# Fitting a nanobody to ribosomal protein eL31

A surface that mixes charged side chains with nonpolar patches poses a double problem: a binder must cover the greasy parts while replacing the water stripped from the polar ones. Here that surface spanned helices and a strand of the large ribosomal subunit protein eL31 from a Candidatus Aenigmatarchaeota archaeon, and the binder was a 125-residue nanobody.

Target sequence: MVEANERIYTIPLRKAKKKPGNKRAKAAIKVINEFVERHMKAEIIKLDNPVNEYIWERGAHKIPSKVKVKVTKHENTAKVILFQK

Starting nanobody: QVQLVESGGGSVQAGGSLRLSCAASGYTHDIKMMGWFRQAPGKEREGVAALRTYSDKTYYADSVKGRFTVSLDNAKNTVYLQMNSLKPEDTALYYCAAARAVTLRWDEEKFYSYWGQGTQVTVSA

Predicted complex (target, then binder):
Amino acid sequence: MVEANERIYTIPLRKAKKKPGNKRAKAAIKVINEFVERHMKAEIIKLDNPVNEYIWERGAHKIPSKVKVKVTKHENTAKVILFQK
Amino acid sequence: QVQLVESGGGSVQAGGSLRLSCAASGYTHDIKMMGWFRQAPGKEREGVAALRTYSDKTYYADSVKGRFTVSLDNAKNTVYLQMNSLKPEDTALYYCAAARAVTLRWDEEKFYSYWGQGTQVTVSA
Repeated sequence: MVEANERIYTIPLRKAKKKPGNKRAKAAIKVINEFVERHMKAEIIKLDNPVNEYIWERGAHKIPSKVKVKVTKHENTAKVILFQK
Repeated sequence: QVQLVESGGGSVQAGGSLRLSCAASGYTHDIKMMGWFRQAPGKEREGVAALRTYSDKTYYADSVKGRFTVSLDNAKNTVYLQMNSLKPEDTALYYCAAARAVTLRWDEEKFYSYWGQGTQVTVSA
């Protein structure tokens, strides 16, 4: 039996939506990275490209209210994959 | 795909200052960290300074703390290295690098996916 460190999270982006409009997408990426770093105790966080695209797809000012991701951890690396697109 | 273009290298006397620039172009949303590495003749390339592009966190090698400052201009997608109180030991080829991941191991080359061509800094006694 292999204990896979895999989690599905719905990460709220409310803190990012409160930022000035042109800074919201960057704030969302920061929220996602910090959430994963904290919850997975990972030293290395890799956001799969579709996560970046989901956050940025409507420009810097228009972001979703939440993002659902699957996070897999191998050794100290957490890979974050979009789970709702 | 990201391209990194360095500038600002040159020759200076000890005690002087230089400011290096590294402009990033392409899909820069992918960049999570940017930093500076250097390689002196006969030595391995070493990390100098780095920052997280989506936060305020910066990192410095002990040998440059208090003398060098790394900063980011988000509007221009440009990272800077302000080098003050330069010493002959700072003579090296300086490389700009960018990572697609966030890591506490900011000074390990293997985490950086994009590299500039390098710019020479020479500090004479």

Residues are numbered sequentially along each chain, without an antibody numbering scheme. All structures and outcomes were computed, so the verdicts reflect predictions rather than measured affinities. Each mutant was built on the running best, initially the starting nanobody, and compared with it. Residues belong to the binder unless assigned to the target.

## Tyr27Phe and Tyr54Val

Tyr27 in CDR1 grazed the target's Asn49, Asn52 and Glu53, while Tyr54 in CDR2 packed against the target's Lys26, Ile29 and Trp56. With Tyr27Phe and Tyr54Val, the binder was predicted to grip the target far worse. No reliable pose emerged. Valine probably could not fill the ring's place, although the hydroxyl lost at position 27 may also have mattered.

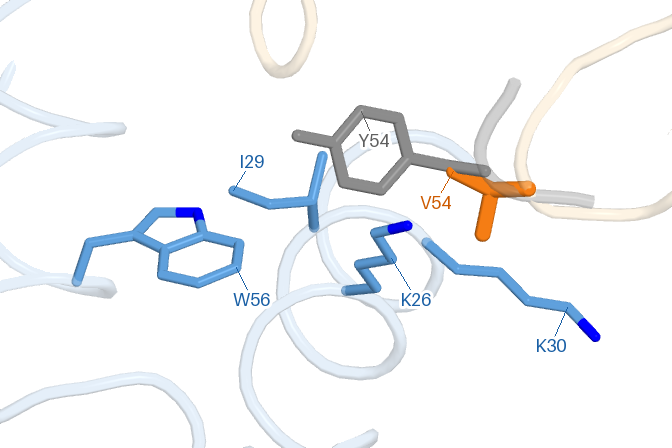
Tyr54Val beside the target's Lys26, Ile29, Lys30 and Trp56, with the old side chain gray, the new one orange and target residues blue. In every panel, a dashed line is a polar contact in that particular model; only those that persist from model to model count as bonds in the text.

## Arg52Glu and Thr53Ser

In CDR2, Arg52 formed a salt bridge with the target's Glu37, and Thr53 brushed the target's Lys26. Compared with the running best, the mutant showed a large loss of predicted affinity. It could not be placed confidently. Repulsion between two carboxylates is a plausible cause, though neither mutation was tested alone.

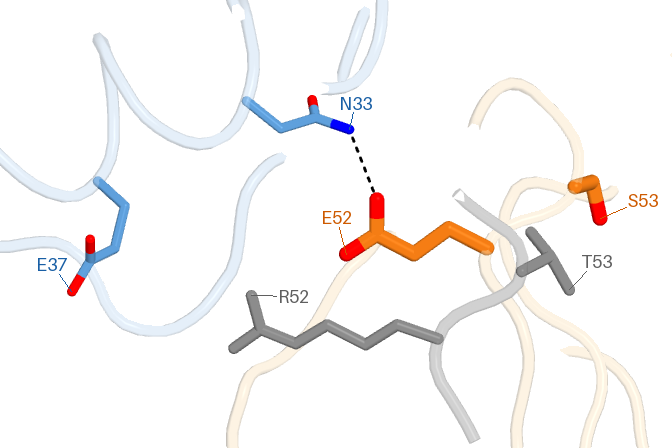
Arg52Glu and Thr53Ser with the target's Asn33 and Glu37.

## Leu104Arg

Leu104 in CDR3 made a backbone-to-backbone hydrogen bond with the target's Glu43. Once arginine replaced it, the binder was predicted to bind more tightly, and this mutant became the running best. Arg104 formed a salt bridge with the target's Glu37, and Thr103 gained a hydrogen bond to the backbone of the target's Glu43. A long cationic side chain apparently suited this acidic region better than leucine.

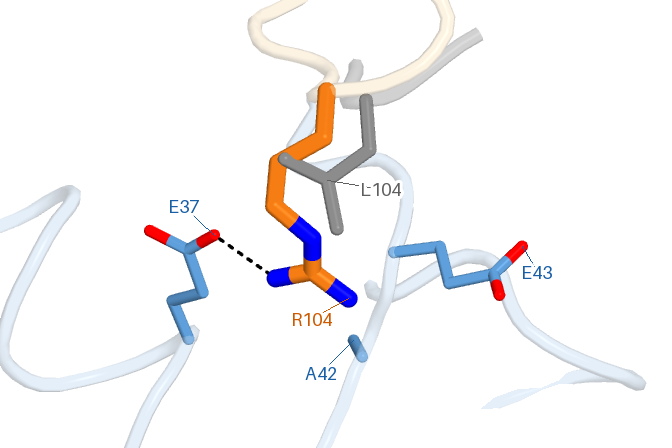
Leu104Arg with the target's Glu37, Ala42 and Glu43.

## His29Gln and Tyr54Phe

His29 in CDR1 rested on the target's Trp56, to which Tyr54 now hydrogen-bonded alongside its packing. When both mutations were introduced, predicted affinity fell. Gln29 kept its contact, but Phe54 left the tryptophan and packed on the target's Lys26, Ile29 and Lys30, while Lys32 lost the target's Leu47. The tyrosine hydroxyl may have helped position the ring.

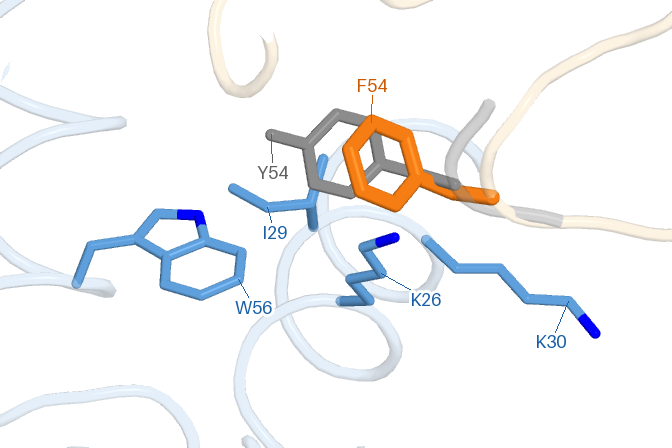
Tyr54Phe with the target's Lys26, Ile29, Lys30 and Trp56.

## Tyr27Lys and Arg104His

Tyr27 lay lightly against the target, and Arg104 paired with the target's Glu37. With lysine and histidine in their places, the computed affinity dropped. Lys27 only skimmed the target's Glu53, and His104 reduced the salt bridge to a hydrogen bond, as expected of a shorter, mostly neutral residue. A new backbone hydrogen bond from His29 to the target's Asn52 evidently did not compensate.

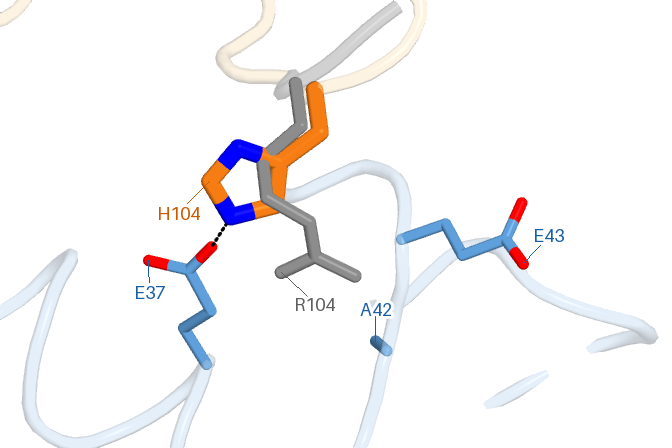
Arg104His with the target's Glu37, Ala42 and Glu43.

## Arg52Lys and Ser55Asp

Arg52 also bridged to the target's Glu37, and Ser55 in CDR2 packed on the target's Lys30. With these mutations, the modelled grip was about the same, and the running best was retained. Lys52 made no lasting contact, while Asp55 kept the packing but approached the like charge of the target's Glu34. Arg104 may have made the bridge from position 52 dispensable.

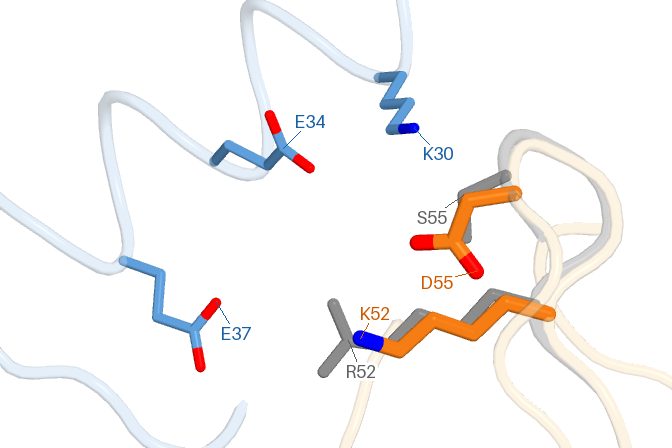
Ser55Asp and Arg52Lys with the target's Lys30, Glu34 and Glu37.

## Asp30Arg and Arg52Ala

Asp30 in CDR1 made only glancing contact with the target's Asn52, and Arg52 held its salt bridge. Relative to the running best, the mutant suffered a large predicted loss of affinity. No convincing complex formed. Since Lys52 had been tolerated without that bridge, the cause may have been lost charge or bulk at position 52, or the charge reversal at position 30.

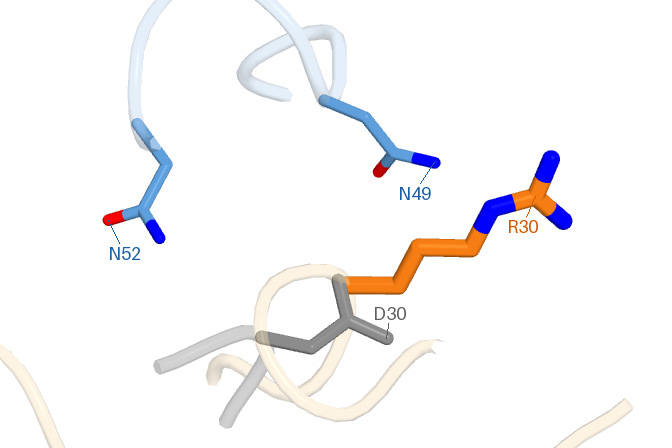
Asp30Arg with the target's Asn49 and Asn52.

## His29Phe and Val102Tyr

His29 packed on the target's Trp56, and Val102 in CDR3 paired its backbone with that of the target's strand residue Ile45. Once both were replaced, the binder was expected to bind far more loosely. Its pose was uncertain. A bulky tyrosine may have crowded the backbone pairing, but Phe29 could equally have been responsible.

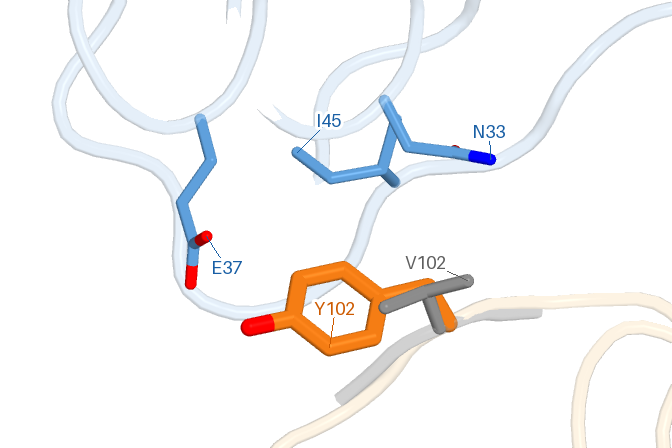
Val102Tyr with the target's Asn33, Glu37 and Ile45.

## Lys32Asn

Lys32 in CDR1 packed on the target's Ile29 and Leu47 and hydrogen-bonded to the target's Asn52. When asparagine was substituted, predicted affinity held, and the running best stood. Asn32 merely grazed the target's Ile29 and Asn33. Lysine's contacts seem to have been worth little, perhaps because burying its charge was costly.

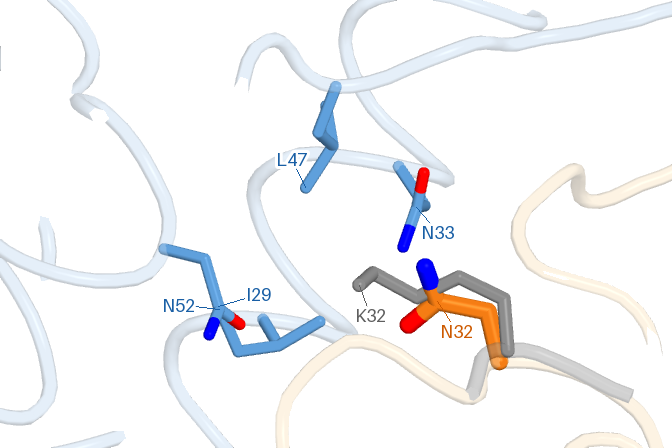
Lys32Asn with the target's Ile29, Asn33, Leu47 and Asn52.

## Lys32Tyr and Ser55Trp

Lys32 lay on the same nonpolar patch, and Ser55 against the target's Lys30. With both made aromatic, the computed affinity rose sharply, giving a new running best. Tyr32 preserved lysine's contacts with a rigid, uncharged ring that probably suited the patch better. Trp55 packed on the target's Lys30 and Asn33 and hydrogen-bonded to the target's Glu34. Tyr27, His29 and Asp30 all engaged the target's Asn52, although the Arg52 salt bridge and Thr103 hydrogen bond disappeared. This mutant alone could not apportion the credit.

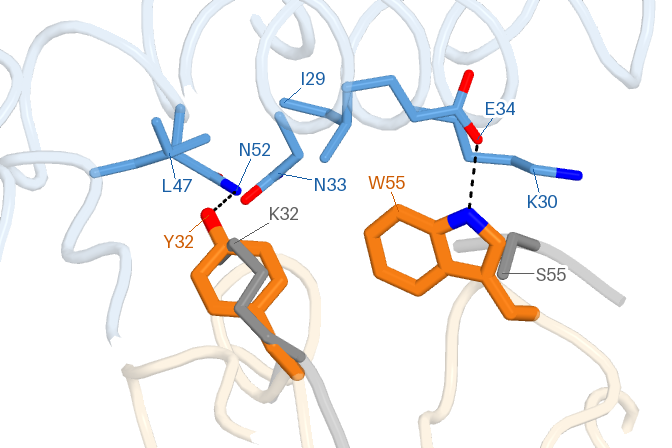
Lys32Tyr and Ser55Trp with the target's Ile29, Lys30, Asn33, Glu34, Leu47 and Asn52.

## Asp30Leu and Tyr54Asp

Asp30 now packed on the target's Asn52, while Tyr54 covered the target's Lys26, Ile29, Lys30 and Trp56. With these mutations, the predicted grip was much weaker. Leu30 additionally reached the target's Asn49, but Asp54 kept only the target's Lys30, adding a hydrogen bond to the target's Asn33. Trp55 lost contacts, while framework Asn74 regained a hydrogen bond to the target's Lys26. Replacing a broad ring with a small carboxylate was the likelier liability.

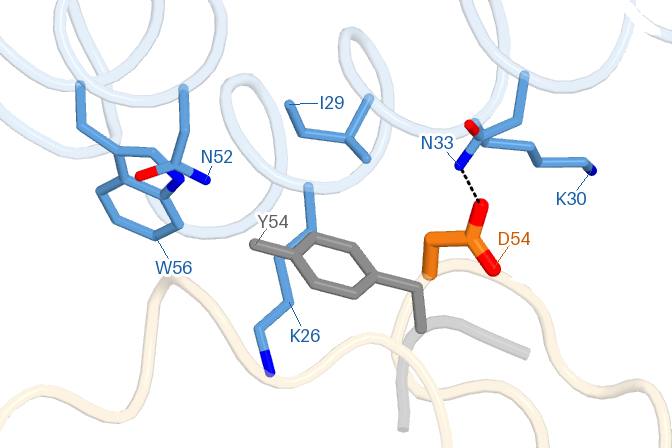
Tyr54Asp with the target's Lys26, Ile29, Lys30, Asn33, Asn52 and Trp56.

## Tyr32Trp and Tyr54Phe

Both tyrosines packed on the target's Ile29, with Tyr32 hydrogen-bonding to the target's Asn52 and Tyr54 to the target's Trp56. Against the running best, the mutant showed a steep loss of modelled affinity. No dependable pose was found. Aromatic character was evidently insufficient: both hydroxyls were gone, and tryptophan may have been too large.

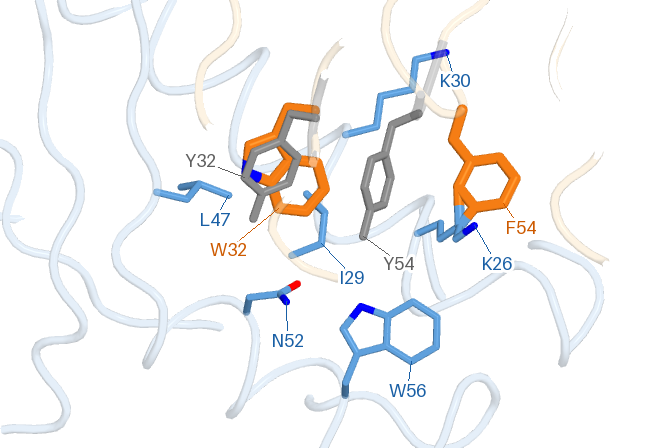
Tyr54Phe and Tyr32Trp with the target's Lys26, Ile29, Lys30, Leu47, Asn52 and Trp56.

## Asp30Tyr

Asp30 rested against the target's Asn52. Once it became tyrosine, the binder was predicted to bind much as before, and the running best was kept. Tyr30 spread over the target's Asn49, Asn52 and Glu53, hydrogen-bonding to the last, and Thr103 recovered its hydrogen bond. The contacts did not explain the lack of gain.

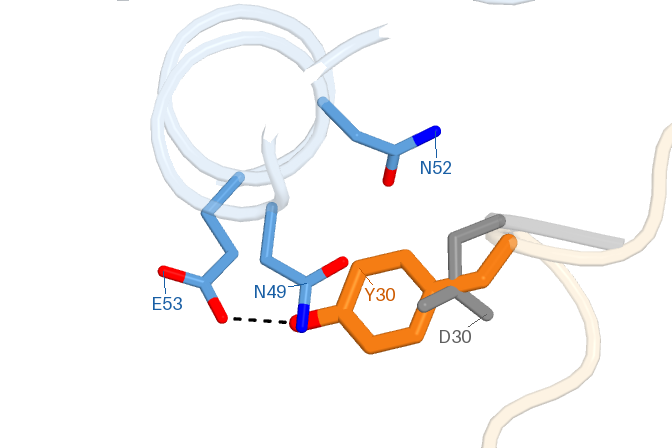
Asp30Tyr with the target's Asn49, Asn52 and Glu53.

## Tyr27Trp and Val102Gly

Tyr27 hydrogen-bonded to the target's Asn52, and Val102 paired with the backbone of the target's Ile45. When both were mutated, predicted affinity fell steeply. The binder had no trustworthy pose. Glycine may have loosened a backbone that valine held extended, and Trp27 lacked the hydroxyl; their effects could not be separated.

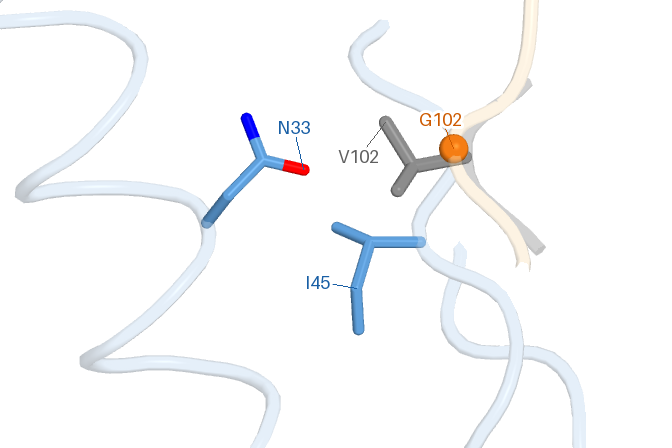
Val102Gly with the target's Asn33 and Ile45.

## Tyr32Thr

Tyr32 covered the target's Ile29 and Leu47 and hydrogen-bonded to the target's Asn52. With threonine there, the computed affinity dropped sharply. Thr32 made no persistent contact, and Asp30 lost its packing. This single mutation showed that the running best depended on Tyr32, probably because a short side chain could not span the patch.

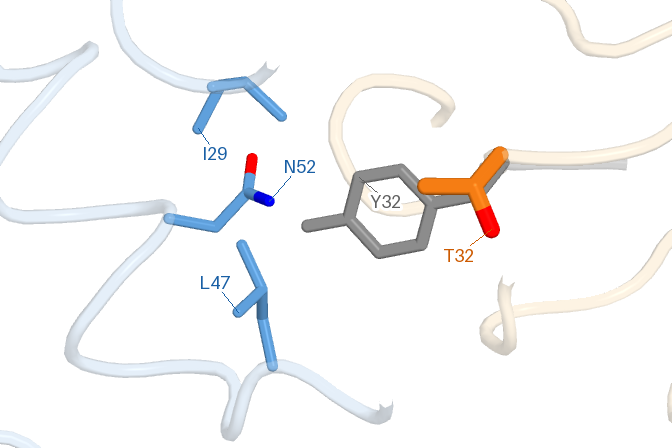
Tyr32Thr with the target's Ile29, Leu47 and Asn52.

## Asp30Tyr and Trp55Ser

Asp30 packed on the target's Asn52, and Trp55 engaged the target's Lys30, Asn33 and Glu34. With both mutations, the binder was predicted to grip better and became the running best. Tyr30 again covered the target's Asn49, Asn52 and Glu53, while Ser55 touched only the target's Lys30. The Arg52 salt bridge and Asn74 hydrogen bond returned, and Tyr54 gained a hydrogen bond to the target's Asn52, although Tyr27 lost its own and Thr103 left the target's Ile44. Because Asp30Tyr alone had been neutral, serine was evidently preferable alongside Tyr30, perhaps by letting CDR2 settle.

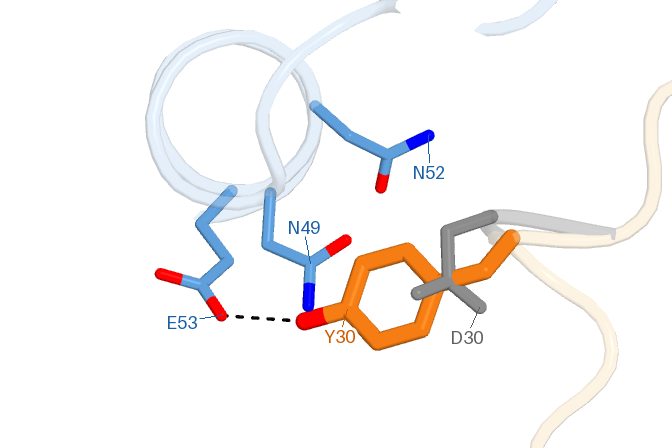
Asp30Tyr with the target's Asn49, Asn52 and Glu53.

## What the target asks of a binder

That mutant was the best overall. It carried Asp30Tyr, Lys32Tyr and Leu104Arg, had a confidently modelled interface, and was predicted to bind far better than the start.

Final nanobody: QVQLVESGGGSVQAGGSLRLSCAASGYTHYIYMMGWFRQAPGKEREGVAALRTYSDKTYYADSVKGRFTVSLDNAKNTVYLQMNSLKPEDTALYYCAAARAVTRRWDEEKFYSYWGQGTQVTVSA

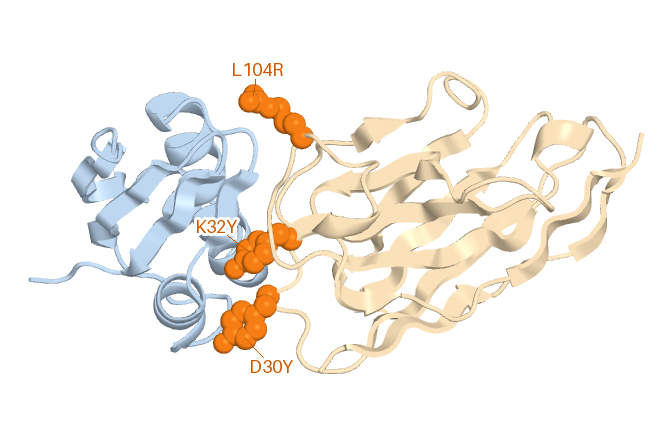
The whole final complex, with the target pale blue, the binder pale orange and side chains differing from the start as orange spheres.

The predictions favored side chains that both pack and hydrogen-bond on the helical face. Tyr32, over the target's Ile29 and Leu47, had the most direct support. Tyr54 reached the target's Trp56, and every mutant replacing it fared worse, though always with a second mutation. His29 shared that tryptophan, while Tyr30 helped only together with a small serine at position 55.

On the acidic side, they favored Arg104 against the target's Glu37, with Arg52 as a less essential partner. Along the strand, the best design kept Val102 paired with the target's Ile45 and Phe111 on the target's Ile44. The predictions argued against shortening Tyr32 and, less cleanly, against shrinking or removing the hydroxyl of Tyr54, placing an acid or alanine at position 52, or exchanging Val102 for glycine or tyrosine.